Client: What is the target?

Consultant: An (S)-ureidoglycine aminohydrolase cupin domain-containing protein from leotiomyceta, possibly a single domain of it.

Client: These are the starting sequences, numbered sequentially along each chain.

Target: MVFEWQDEGKFHRVPKLEPGPPNVYFGDVFSTASKDAANPLTGSFFLLEKLDNPDPAPKYDYDESGVVLKGELHIADEAGNTAKLLPGDTFFIHRGSTIVFSTPRFAVAYKVAARHTH

Nanobody: EVQLVESGGGVVQPGGSLRLSCVASRIGYKLNFVAWYRQTPGNQRDWLATIARSGRAFYADSVKGRFTVSRDNAKNTVYLQMNSLRPEDTALYYCRDLVNFYWGQGTLVTVSS

Computed backbone of the complex, before any changes:
Amino acid sequence: MVFEWQDEGKFHRVPKLEPGPPNVYFGDVFSTASKDAANPLTGSFFLLEKLDNPDPAPKYDYDESGVVLKGELHIADEAGNTAKLLPGDTFFIHRGSTIVFSTPRFAVAYKVAARHTH
Amino acid sequence: EVQLVESGGGVVQPGGSLRLSCVASRIGYKLNFVAWYRQTPGNQRDWLATIARSGRAFYADSVKGRFTVSRDNAKNTVYLQMNSLRPEDTALYYCRDLVNFYWGQGTLVTVSS
């Protein structure tokens, strides 16, 4: 078994999220290889552009952790918790959460979620 | 610059009801993900309820069954219906836009005999 790595330039190749809101780019970069693994991890890049009236993300069916790499990421949940996150700030989204992601300009984050890829 | 504006606060007896309203100060600013909070002196603001643009609502356990959050998108207004009010519901009530983190200035609710 081996490790994998990705340089910073990978987020320049992150596809637009389809189907999804027009301001989101999202792509899985690493994932647990076995589709039968009970405790999978999937790493992804998340790129967000400003949108004046964004919808909430779909309800989370898994836990997800992340770190802001560039820009400024705003997170709000259904219980009124909010944060403005800068590069180096980390976050955790519990399964069952309804989240609105927003930004005053743009944001780039790396996320790791407790899910299989695709 | 946008502020939210609450209204509908007042004095009511225990067991009574009030309906609060929340609007945006700027014409054209559409309310989306909106939450209600309340604050008593010396305490942090407590979350009460949230409503999404779709109308899906979420409630704190402390108010579930007594408070109802709703919206009228044609009027760009969010409401908090408060029933079976108790003295401990006395507080300054705020709405907040959870997209751009705008606050209102608050509307006072006093529940006393």

Where is the site?

Consultant: It spans the target's loop around Asp52 to Lys59, the strands and turn from His74 to Lys84, and strand residues Thr98, Val100 and Ser102. Every structure and binding effect here is computed, not measured.

Client: Do L98I and F101P together weaken or strengthen the binder's grip?

Consultant: They weaken the predicted grip greatly, leaving no reliable pose. In the binder's CDR3, Leu98 grazes the target around Ala76, and Phe101 rests against target His74 and Thr82 to Lys84. Proline removes that ring and constrains the backbone, a plausible cause, though neither replacement is isolated.

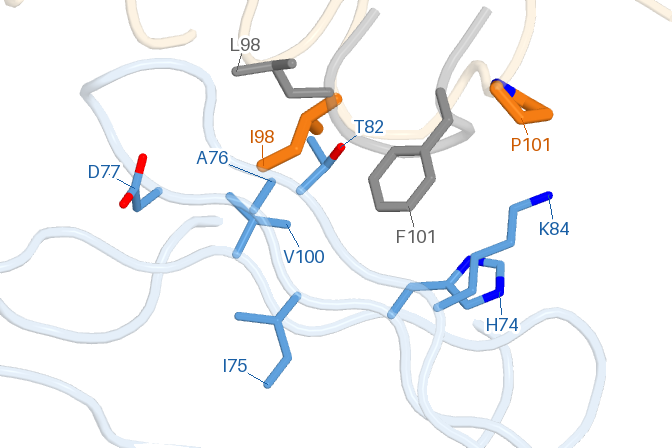
L98I and F101P laid onto the earlier pose near target His74, Ala76 and Lys84, with old side chains gray, new ones orange and target residues blue. These views use one predicted model apiece and draw its polar contacts as dashes; only those that persist from model to model count as bonds in the text.

Client: R56E would impair recognition of the target. True?

Consultant: Not true; predicted recognition improves. Arg56 in CDR2 sits near target Lys59, positive beside positive. Glutamate makes no stable contact here, so the gain probably comes from relieving repulsion. This becomes the baseline, the design that the next step builds on.

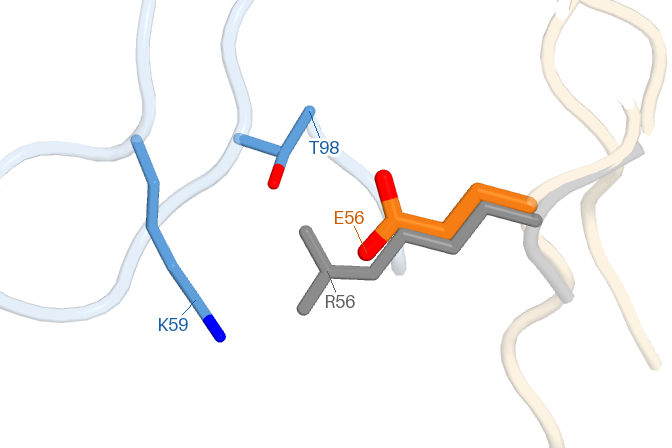
R56E near target Lys59 and Thr98.

Client: Is R53K a downgrade from the baseline?

Consultant: No, a predicted upgrade, and it is carried forward. Lysine keeps this CDR2 position's salt bridge to target Asp55, while adding packing against target Asn53 and a hydrogen bond to its backbone. The slimmer tip may fit this loop better, although binder Asn32 gives up some contact with it.

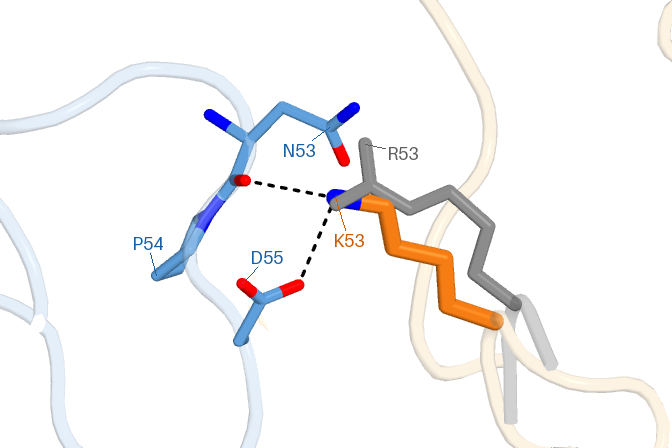
R53K beside target Asn53, Pro54 and Asp55.

Client: Would L98K help or hurt the interaction?

Consultant: Hurt it badly, by prediction, with no dependable pose remaining. Binder Leu98 lies against target Ala76. Lysine probably brings a charge into a close-packed spot with nothing placed to compensate.

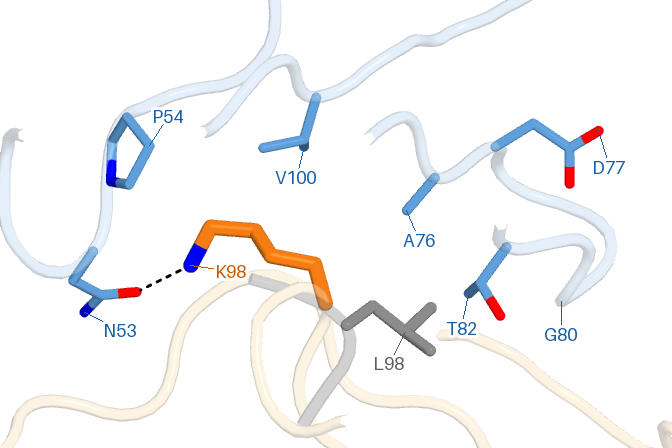
L98K near target Ala76, Asp77 and Gly80.

Client: Is N32T with F33V favourable for binding?

Consultant: No, strongly unfavourable in the model, which finds no convincing pose. In CDR1, Asn32 hydrogen-bonds to target Asn53 and the Pro54 backbone, while Phe33 covers target Ala76 to Glu78 and Val100. The shorter, branched replacements may reach neither patch properly, but this step cannot divide the blame.

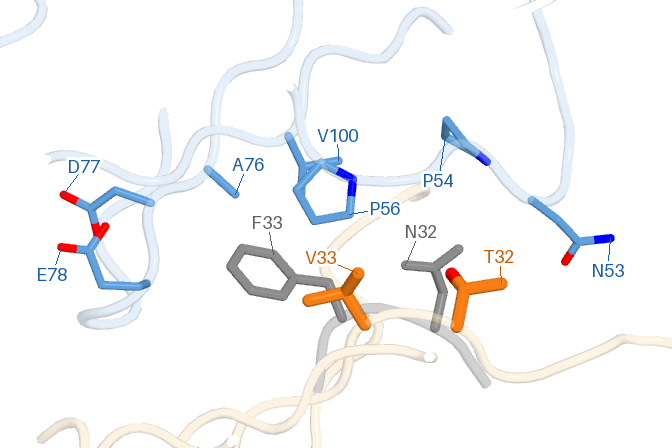
N32T and F33V near target Asn53, Pro54, Glu78 and Val100.

Client: Does N32H weaken or strengthen the grip?

Consultant: It weakens the predicted grip sharply. Histidine leans on target Asn53 but loses asparagine's hydrogen bonds, and binder Lys53 loses its salt bridge to target Asp55. The rigid ring seems to upset the surrounding polar network.

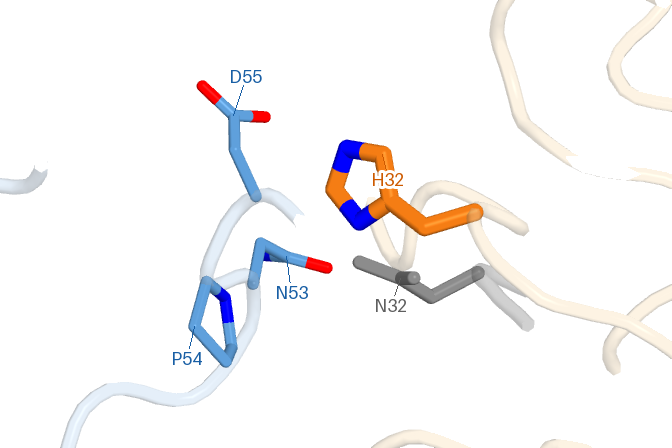
N32H beside target Asn53, Pro54 and Asp55.

Client: N32T alone would impair recognition. True?

Consultant: True, predicted recognition is impaired. Threonine touches target Asn53 without asparagine's hydrogen bonds, and binder Lys53 loses its bond to that residue's backbone. The drop is smaller than with F33V included, suggesting that the binder's Phe33 ring matters too.

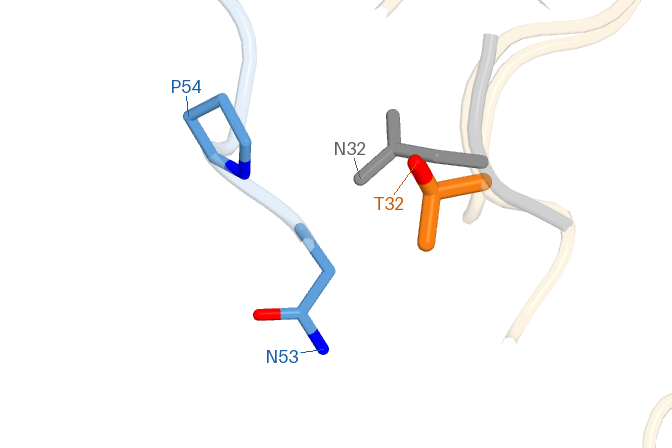
N32T beside target Asn53 and Pro54.

Client: Should N32K with F58W count as a downgrade?

Consultant: No, it is a predicted upgrade and the new baseline. Binder Lys32 hydrogen-bonds to the target's Asn53 backbone and forms a salt bridge with Asp55. Elsewhere in CDR1, Arg26 now pairs with target Asp52, and Tyr29 bonds to target Asn53. In CDR2, Trp58 covers target Glu78 and Thr98, as phenylalanine does. Positive charge plausibly suits the acidic loop, but neither replacement can take sole credit.

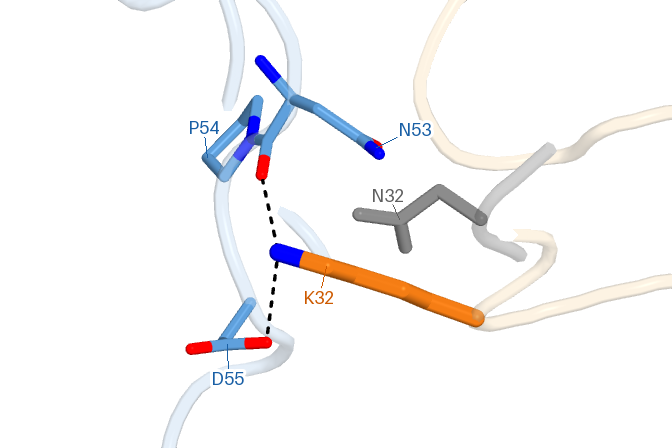
N32K beside target Asn53, Pro54 and Asp55.

Client: Would R26K with V99N help or hurt?

Consultant: Hurt, according to the prediction. Binder Lys26 fails to keep arginine's salt bridge to target Asp52. In CDR3, Asn99 retains the backbone bond to target Ser102 and adds one to Pro54, but loses valine's packing on target Asn53, Pro54 and Val100. Either shorter reach at 26 or polarity at 99 could be responsible.

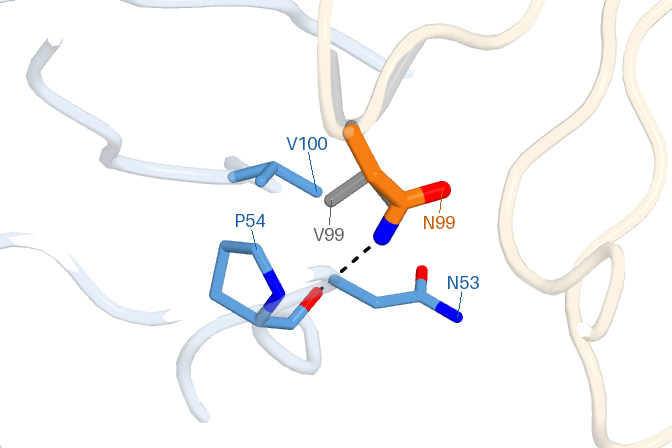
V99N near target Asn53, Pro54 and Val100.

Client: Is Y29F with K32T a favourable change?

Consultant: No, it is computed to be highly unfavourable. Lacking the hydroxyl, binder Phe29 no longer holds target Asn53. Binder Thr32 only brushes the loop, and the salt bridges to target Asp55 from position 32 and Asp52 from Arg26 both disappear. CDR1 seems to loosen as a unit.

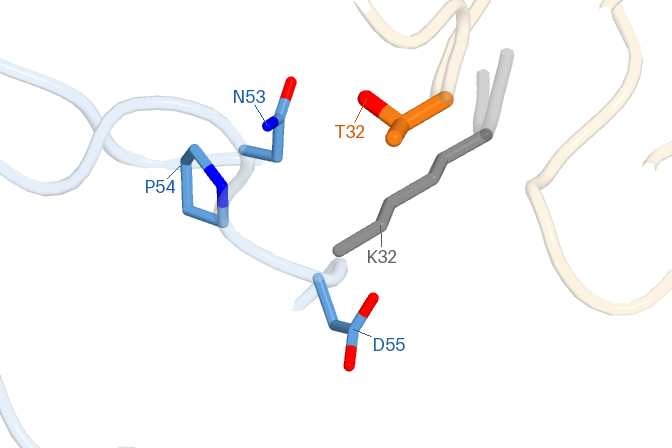
K32T near target Asn53, Pro54 and Asp55.

Client: Does K30M weaken or strengthen the grip?

Consultant: Neither, the predicted grip is essentially unchanged, so the baseline stays. This CDR1 residue bonds to target Asn53 through its own backbone, which methionine does equally well.

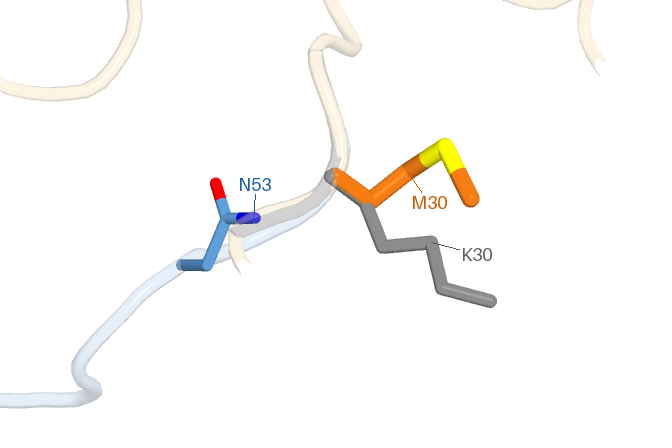
K30M near target Asn53.

Client: A52S would impair recognition. True?

Consultant: Not true; modelled recognition stays steady. Neither alanine nor serine at this CDR2 position makes lasting contact with the target, so the hydroxyl appears to add nothing. The baseline keeps alanine.

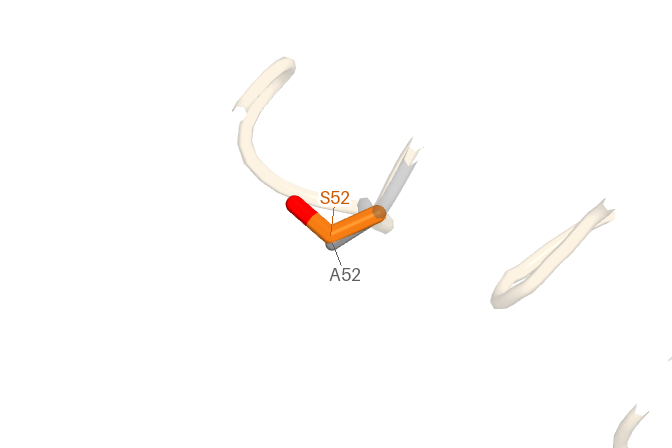
A52S, with no target residue close enough to be drawn.

Client: Is the N100Y variant a downgrade?

Consultant: Yes, a large predicted downgrade. Binder Asn100 in CDR3 hydrogen-bonds to the target's Asp52 backbone. Tyrosine bonds to the target's Leu51 backbone instead and packs on Leu51, Asp52 and Ser102, but binder Tyr29, Leu98 and Val99 all lose contacts. The ring may gain its place by displacing its neighbours.

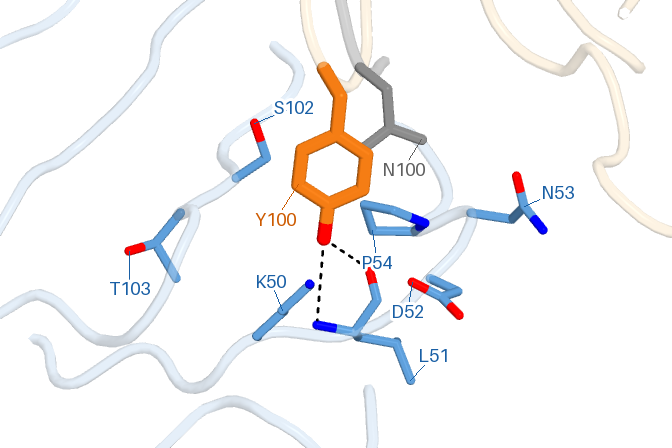
N100Y near target Leu51, Asp52 and Ser102.

Client: Would K32N with K53R help or hurt?

Consultant: Restoring these starting residues is predicted to hurt. Binder Asn32 hydrogen-bonds well to the target loop and binder Arg53 still pairs with target Asp55. However, the salt bridge from position 32 goes, as do the contacts of binder Arg26 and Tyr29. Since Trp58 remains, the lysines appear to contribute as a pair in their own right.

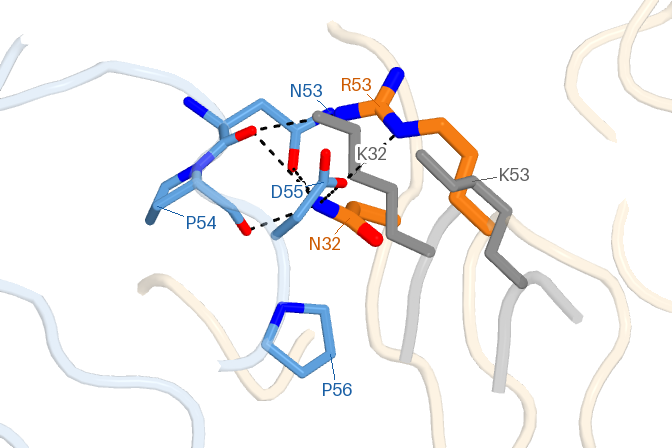
K32N and K53R beside target Asn53, Pro54 and Asp55.

Client: Is K32L favourable for binding?

Consultant: No, very unfavourable in the prediction. Leucine packs on target Asn53 but offers neither lysine's hydrogen bond nor its charge for target Asp55, and binder Tyr29 lets go too. As with histidine and threonine, mere contact seems insufficient here.

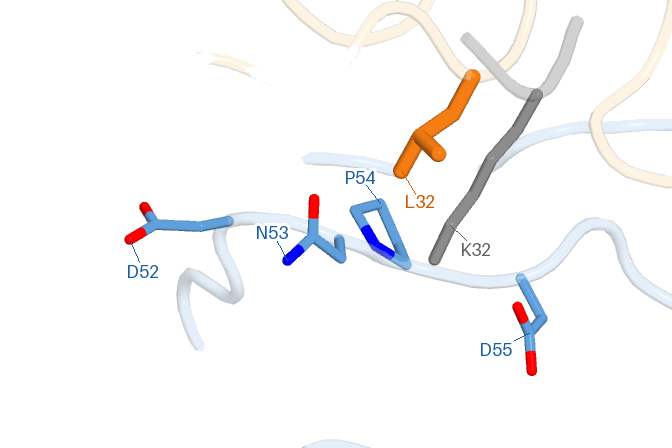
K32L near target Asn53, Pro54 and Asp55.

Client: Does V99F weaken or strengthen the grip?

Consultant: It weakens the computed grip severely, and no trustworthy pose emerges. Binder Val99 nestles among target Asn53, Pro54 and Val100, with its backbone bonded to target Ser102. Phenylalanine is also hydrophobic but probably too large for that space.

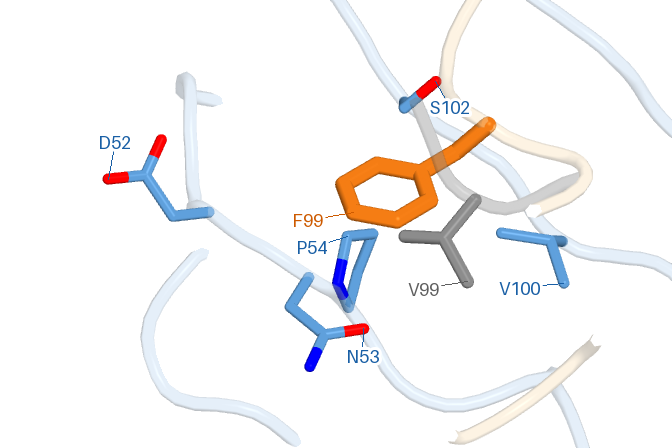
V99F near target Asn53, Pro54, Val100 and Ser102.

Client: K30R would impair recognition. True?

Consultant: Not true; predicted recognition holds level, and the baseline stays. Arginine keeps the backbone bond to target Asn53, as methionine does, so the side chain seems to matter little.

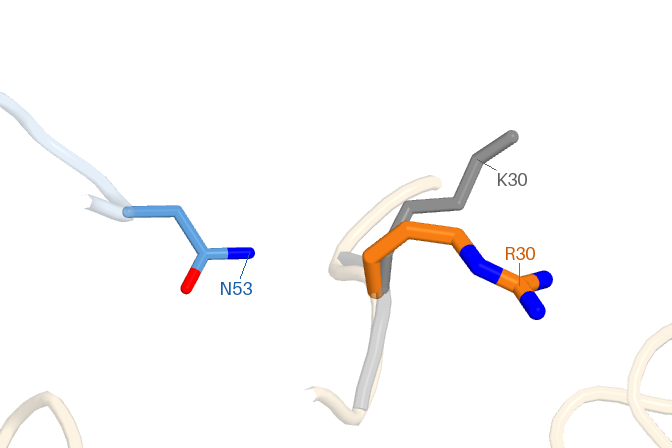
K30R near target Asn53.

Client: Which design comes out best overall?

Consultant: The one carrying N32K, R53K, R56E and F58W, predicted to bind far better than the start. Its interface is modelled with confidence, and in it binder Glu56 forms a salt bridge with target Lys59.

Final sequence: EVQLVESGGGVVQPGGSLRLSCVASRIGYKLKFVAWYRQTPGNQRDWLATIAKSGEAWYADSVKGRFTVSRDNAKNTVYLQMNSLRPEDTALYYCRDLVNFYWGQGTLVTVSS

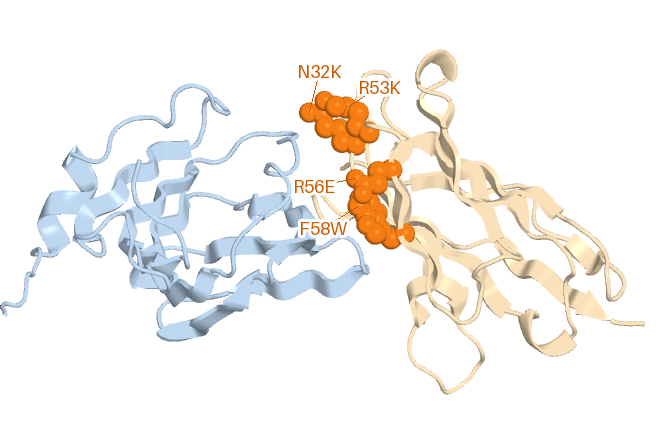
The final complex, with the target pale blue, the binder pale orange and side chains that differ from the start as orange spheres.

Client: What does this target want from a binder?

Consultant: The predictions favour positive charges and hydrogen bonds around the target's Asp52 to Asp55 loop, supplied by binder Arg26, Tyr29, Lys32, Lys53 and Asn100. Near target Lys59, they favour an acidic residue at binder position 56.

Across the strands, the favoured design places aromatic rings at binder positions 33, 58 and 101 and modest hydrophobic side chains at 98 and 99. Binder Tyr37, Trp47, Thr50 and Arg96 also contact the target between Glu78 and Thr82, though no step tests them. Binder positions 30 and 52 tolerate the replacements tried.

The predictions argue against histidine, threonine or leucine at binder position 32, positive charge at 56 or 98, and bulky rings at 99 or 100. Removing the rings at 33 or 101 also looks risky, though that evidence comes only from paired replacements.